Student: What are we starting from?

Tutor: The target is DOPA 4,5-dioxygenase from a Vibrio bacterium: MSLTSKIVHAERRYSVKEHEVKKRRLTISQHHKPNRHIMFHAHVYFPLKNIAQAEELKNRINAERRDVLTVFPLNMGLVGPHKMPMFEVHFANDDKGFTQWLNQARGDFPVLIHPIGDNDLIDHTEHAVWLGRELGVFEDKLS

The binder is a nanobody: QVQLQESGGGLVQPGGSLRLSCAASGTMHLSPAYGWYRQAPGKERELVASIHRGGKTVYAESVEGRFTISRDNVKNTLYLQMNSLKPEDTAMYYCRDFLRYSWGQGTQVTVSS

Student: Where does it sit?

Tutor: On a patch of strands and neighbouring loops that includes the target's Met39, His41, Leu69, Phe72, Glu88 and His90. Numbering is sequential along each chain, not by an antibody scheme. Every structure here, and every gain, loss or lack of change, is a computed estimate rather than a measurement. We compare each design with the parent sequence, meaning the best so far.

Student: In the binder's CDR2, Val58 rests against the target's Ile38 and Leu69. What does Val58→Asp do?

Tutor: The modelled interface deteriorates sharply, leaving no reliable pose. A charge probably sits badly between those greasy side chains.

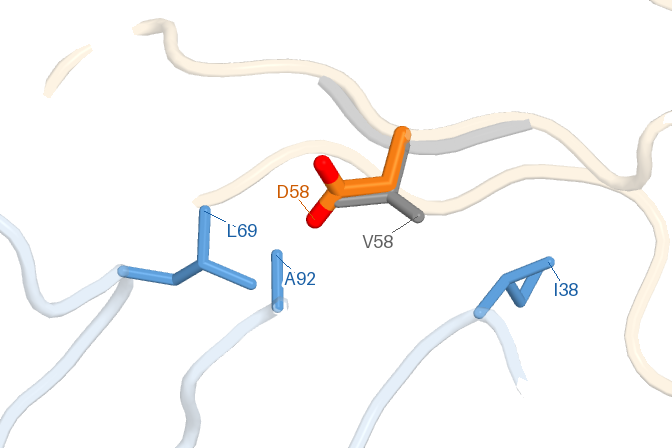
Val58→Asp near the target's Ile38, Leu69 and Ala92, with the old side chain gray, the new one orange and target residues blue. In every panel, a dashed line is a polar contact in that particular model; the text goes by what most predictions agree on, which may be fewer bonds.

Student: What about Lys56→Asn with Phe98→Ala? Lys56, in CDR2, touches the target's Leu69 and hydrogen-bonds to its backbone at Arg66 and Val68. Phe98, in CDR3, nestles among the target's Met39, His41, Phe72 and His90.

Tutor: This ranks far lower, with no trustworthy placement. Both side chains shrink, and either could be responsible.

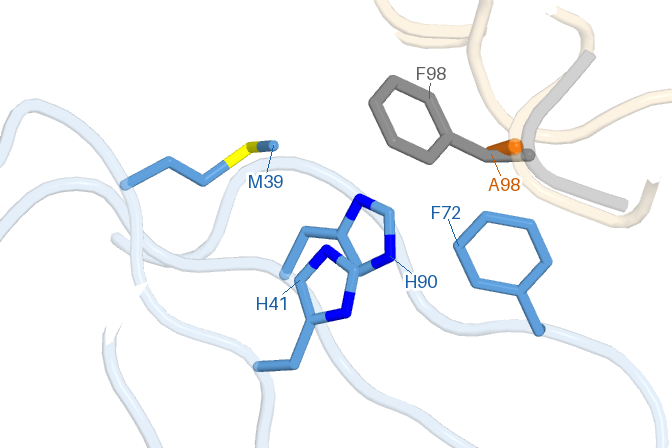
Phe98→Ala among the target's Met39, His41, Phe72 and His90.

Student: And Phe98→Ala with Ser50→Leu? That CDR2 serine only grazes the target's Met39.

Tutor: The pair is predicted to be very harmful, and the pose is again uncertain. Losing the ring is the common suspect, though neither design isolates it.

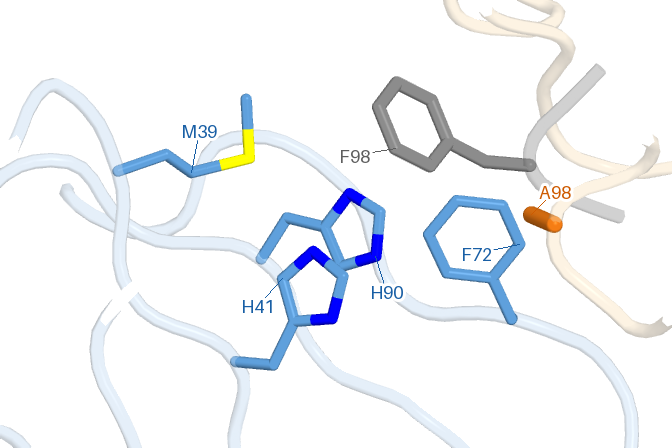
Phe98→Ala beside the target's Met39, His41, Phe72 and His90.

Student: Phe98→His alone puts a different ring in that pocket. How does it fare?

Tutor: It ranks much lower, without a dependable pose. Histidine is smaller and more polar, and may make a poor stand-in for a six-membered ring.

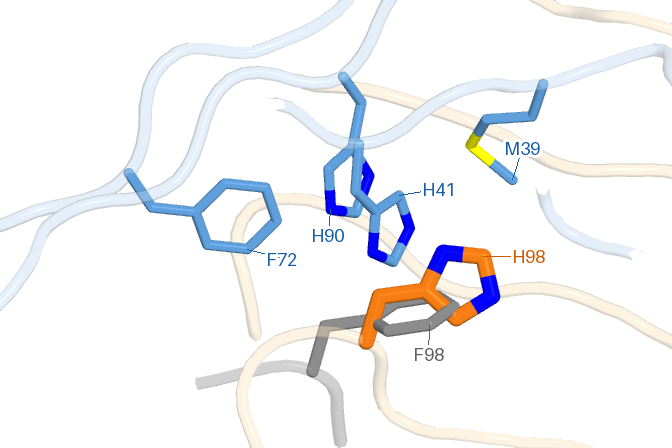
Phe98→His with the target's Met39, His41, Phe72 and His90.

Student: Next door, Leu99 lies on the target's Phe72 and Pro73. What about Leu99→Trp?

Tutor: The modelled interface improves, and this becomes the parent sequence. Tryptophan keeps both contacts and adds a hydrogen bond to Pro73's backbone, although binder Leu47 leaves the target's Met39. A broad ring with a hydrogen-bond donor seems to suit this surface.

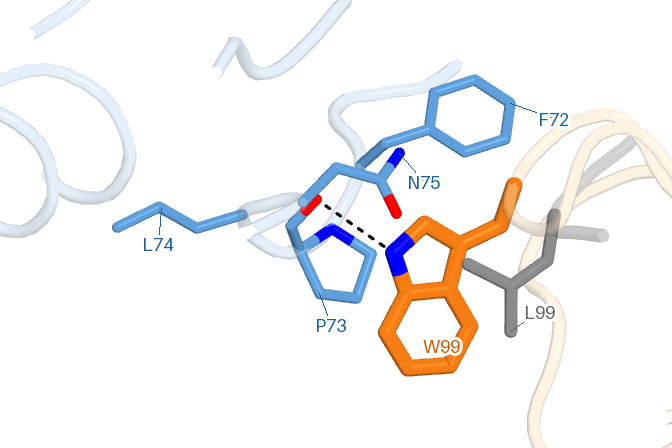
Leu99→Trp by the target's Phe72, Pro73, Leu74 and Asn75.

Student: Pro32, in CDR1, touches the target's Thr70, Phe72 and Pro73. Suppose Pro32→Asn comes with Phe98→Ile in the pocket?

Tutor: That ranks far lower, and no pose is convincing. Losing proline's rigidity or phenylalanine's flat face could each explain it.

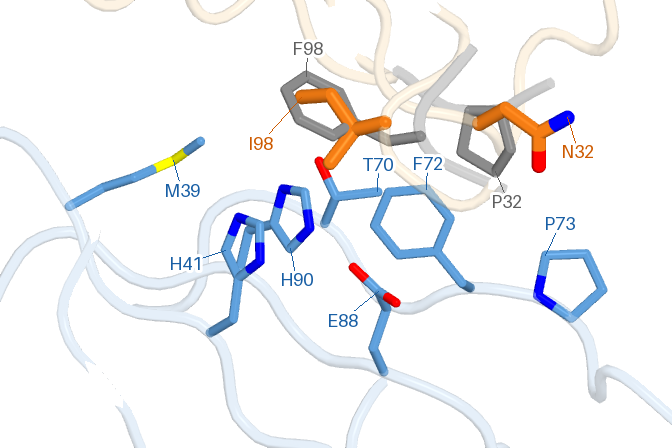
Pro32→Asn and Phe98→Ile near the target's Met39, His41, Thr70, Phe72, Pro73 and His90.

Student: And Phe98→Trp, in the same pocket?

Tutor: It is predicted to be very harmful, with the binder's placement unresolved. The double ring may be too bulky here.

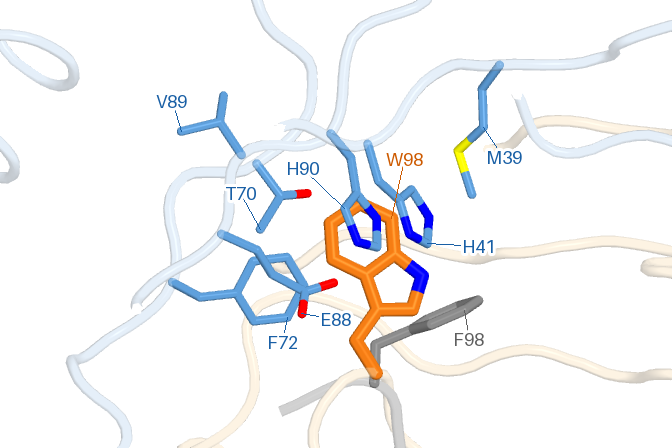
Phe98→Trp among the target's Met39, His41, Phe72 and His90.

Student: Tyr101, in CDR3, lies against the target's Val79, Gly80 and Met86, and both touches and hydrogen-bonds to His82 and Glu88. What does Tyr101→Leu do?

Tutor: The modelled interface deteriorates badly, and no credible pose emerges. Leucine lacks the ring and the hydroxyl, so it presumably sacrifices both packing and hydrogen bonds.

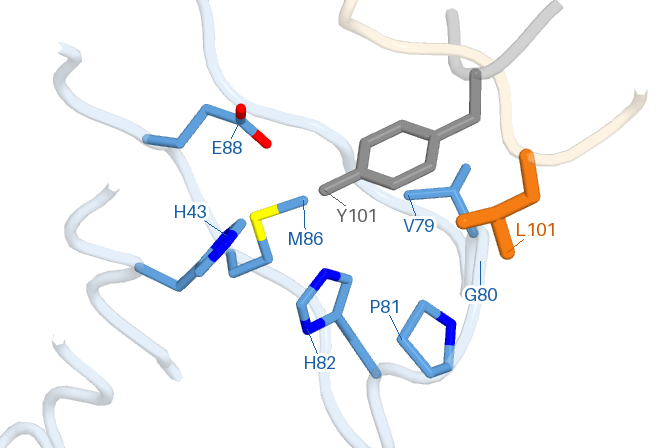
Tyr101→Leu near the target's Val79, Gly80, His82, Met86 and Glu88.

Student: What about Arg53→Ser with Phe98→Tyr? The CDR2 arginine only skims the target's Leu69 and Thr70, while Phe98 occupies its pocket.

Tutor: This ranks higher, and both edits enter the parent sequence. Serine remains peripheral, tyrosine keeps phenylalanine's contacts, and binder Leu47 regains the target's Met39. The pocket seems to accept another six-membered ring, but the contacts don't explain the gain or show which edit earns it.

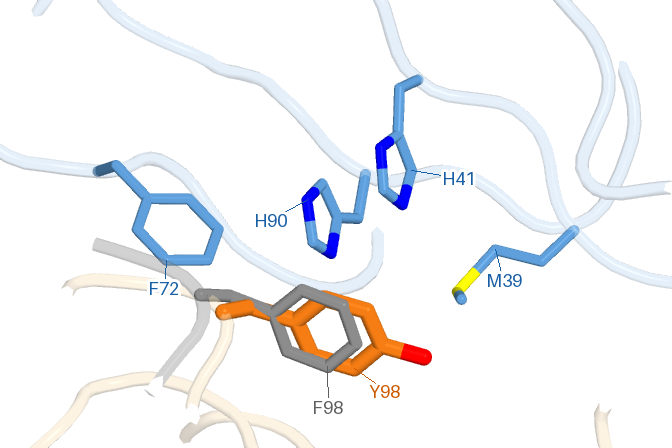
Phe98→Tyr with the target's Met39, His41, Phe72 and His90.

Student: So Tyr98 now touches the target's Met39, His41, Phe72 and His90. How does Tyr98→Asp compare?

Tutor: It ranks lower. Aspartate still reaches Phe72 and His90 but loses Met39 and His41, probably leaving the pocket underfilled.

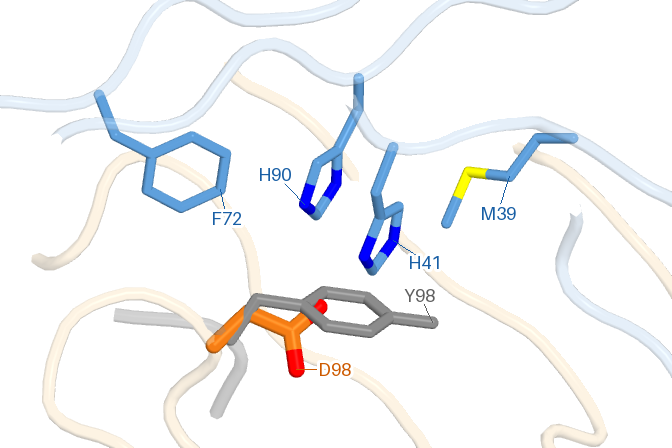
Tyr98→Asp beside the target's Met39, His41, Phe72 and His90.

Student: Trp99 currently covers the target's Phe72, Pro73 and Asn75. What about Trp99→Val?

Tutor: The modelled interface deteriorates greatly. Valine reaches only Phe72, and binder Tyr101 stops packing against the target's Glu88. Alongside leucine and tryptophan, this suggests the position rewards a larger surface.

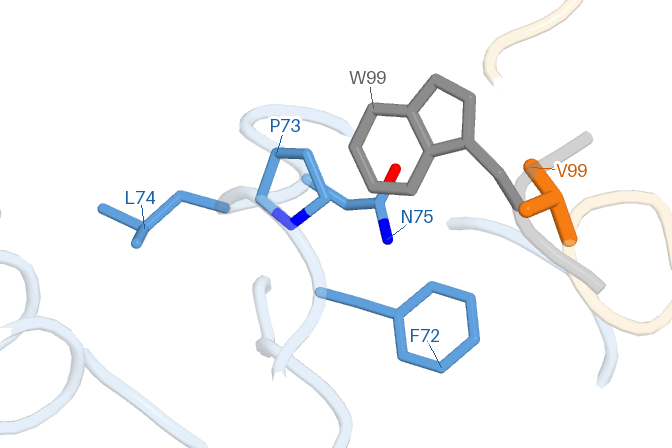
Trp99→Val by the target's Phe72, Pro73, Leu74 and Asn75.

Student: And Lys56→Ile, replacing the lysine that touches Leu69 and bonds to the target's backbone?

Tutor: That is predicted to be very harmful. Isoleucine loses those hydrogen bonds and hardly meets Leu69, and binder Leu47 slips off the target's Met39. Lysine's reach and charged tip probably both matter.

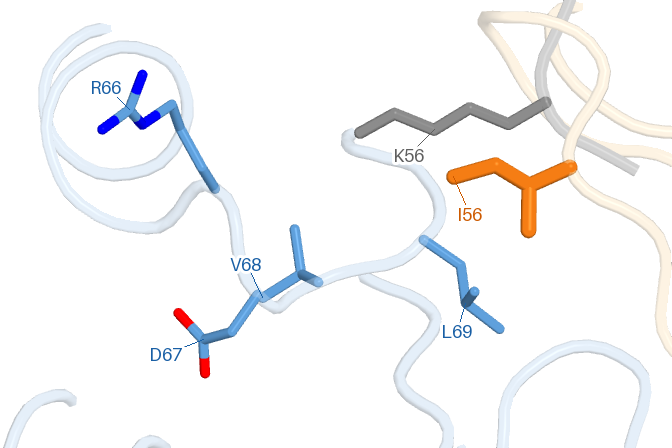
Lys56→Ile near the target's Arg66, Asp67, Val68 and Leu69.

Student: Ser53 just brushes the target's Leu69 and Thr70. What does Ser53→Leu do?

Tutor: It is predicted to be harmless but no real help, so serine stays. Leucine makes equally little contact, though binder His52 now packs against Thr70. Position 53 seems too peripheral for this swap to matter.

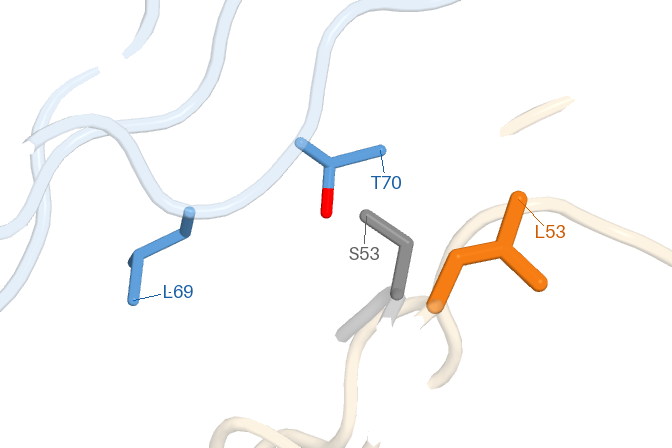
Ser53→Leu beside the target's Leu69 and Thr70.

Student: His52, in CDR2, leans on the target's Leu69 and His90 and hydrogen-bonds to Thr70. What about His52→Tyr?

Tutor: The modelled interface improves, giving a new parent sequence. Tyrosine packs against Leu69, Thr70 and His90, and the hydrogen bond moves to His90. The pose shifts too: binder Glu46 gains a salt bridge to the target's Arg12, and binder Pro32 packs against Pro73. Meanwhile binder Leu47 leaves the target's Ile38 and Met39, and binder Glu44 leaves the like-charged Asp118. The longer side chain and the repositioning may both contribute.

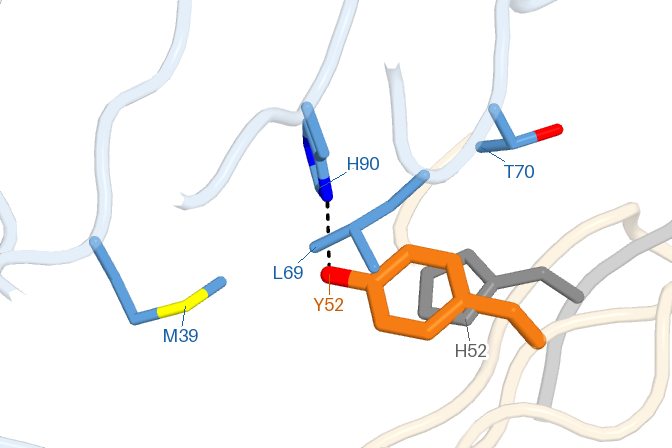
His52→Tyr among the target's Met39, Leu69, Thr70 and His90.

Student: Tyr59, in CDR2, touches the target's Lys17 and pairs backbone to backbone with Ser15. What if Tyr59→Asn comes with Tyr101→Leu, at the His82 and Glu88 contact?

Tutor: The design ranks far lower and has no reliable pose. Tyr101→Leu does the same alone, so we learn little about position 59.

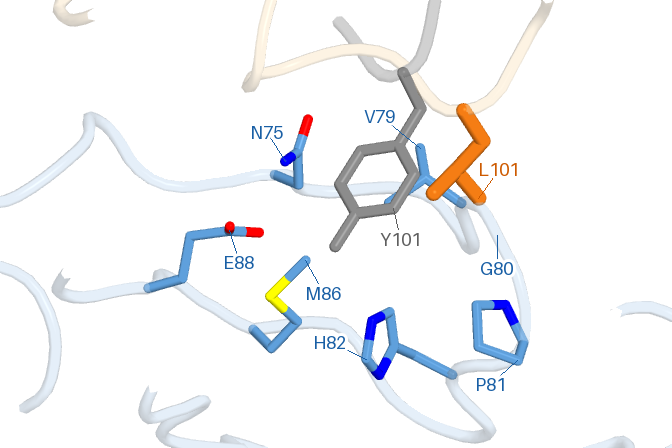
Tyr101→Leu with the target's Val79, Gly80, His82, Met86 and Glu88.

Student: And Tyr101→Gln, offering an amide to the target's His82 and Glu88?

Tutor: The modelled interface deteriorates severely. Glutamine keeps Val79 and a hydrogen bond to Glu88, but loses Gly80, His82 and Met86. The pose shifts, breaking binder Glu46's salt bridge and Leu47's contact with the target's Tyr14. Apparently neither polarity nor greasiness alone replaces this tyrosine.

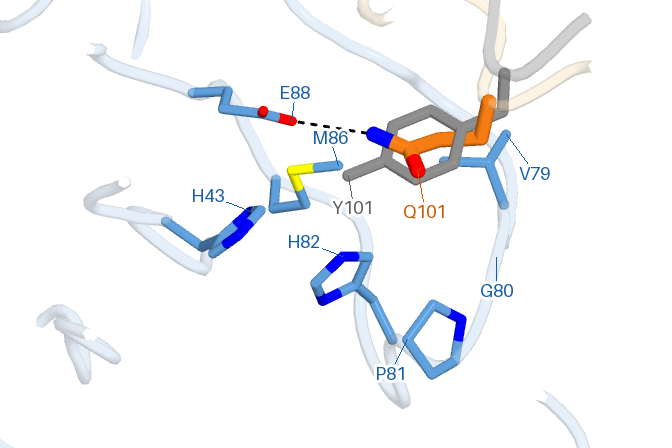
Tyr101→Gln near the target's Val79, Gly80, His82, Met86 and Glu88.

Student: Tyr52 rests on the target's Leu69, Thr70 and His90, hydrogen-bonding to the last. What does Tyr52→Arg do?

Tutor: It ranks much lower. Arginine keeps the bond to His90 but none of the packing, and in the shifted pose binder Glu46 no longer packs against the target's Arg12. A ring, which both histidine and tyrosine supply, seems important here.

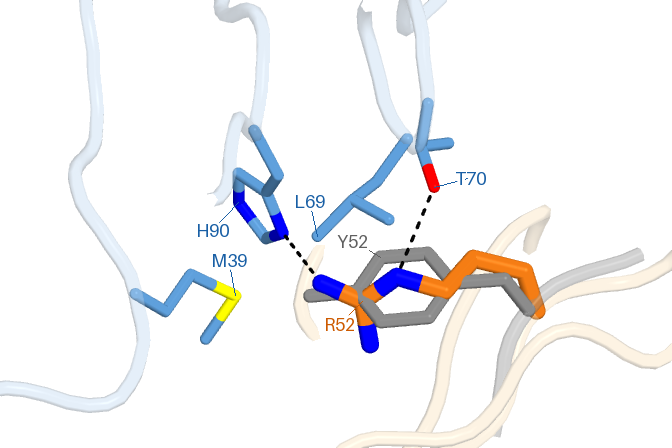
Tyr52→Arg beside the target's Met39, Leu69, Thr70 and His90.

Student: Which design is best overall?

Tutor: The one carrying His52→Tyr, Arg53→Ser, Phe98→Tyr and Leu99→Trp: QVQLQESGGGLVQPGGSLRLSCAASGTMHLSPAYGWYRQAPGKERELVASIYSGGKTVYAESVEGRFTISRDNVKNTLYLQMNSLKPEDTAMYYCRDYWRYSWGQGTQVTVSS

It ranks far higher than the start, and its interface is predicted with confidence.

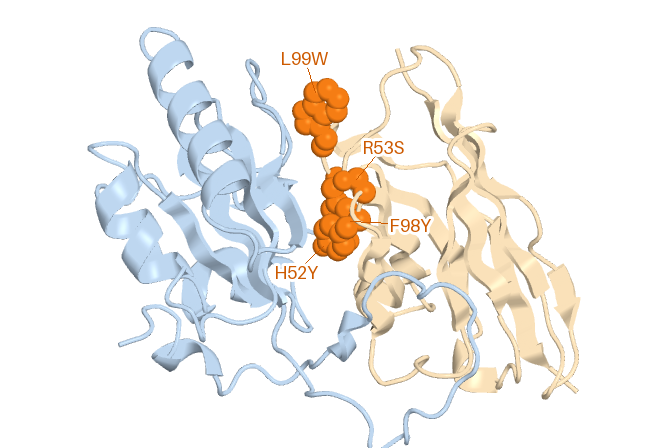
The final complex, with the target pale blue, the binder pale orange and side chains that differ from the start as orange spheres.

Student: So what does this target want from a binder?

Tutor: The predictions favor aromatic side chains, each fitted to its place. Binder position 98 suits tyrosine or phenylalanine against the target's His41, Phe72 and His90. Position 99 suits tryptophan over Phe72 and Pro73. Tyrosines combine packing with hydrogen bonds at 101, toward His82 and Glu88, and at 52, toward His90.

They also favor keeping binder Val58 and Lys56, although in the final pose the valine lies on the target's Tyr14, Val16 and Met39, and the lysine on Glu18 and Leu69. Binder Glu46, Glu61 and Glu64 form modelled salt bridges with the target's Arg12, Arg36 and Lys17, but no edit probes them. Position 53 takes serine or leucine alike.

The edits they warn against are aspartate at 58 or 98, histidine or tryptophan at 98, isoleucine at 56, and giving up the ring at 52, 99 or 101.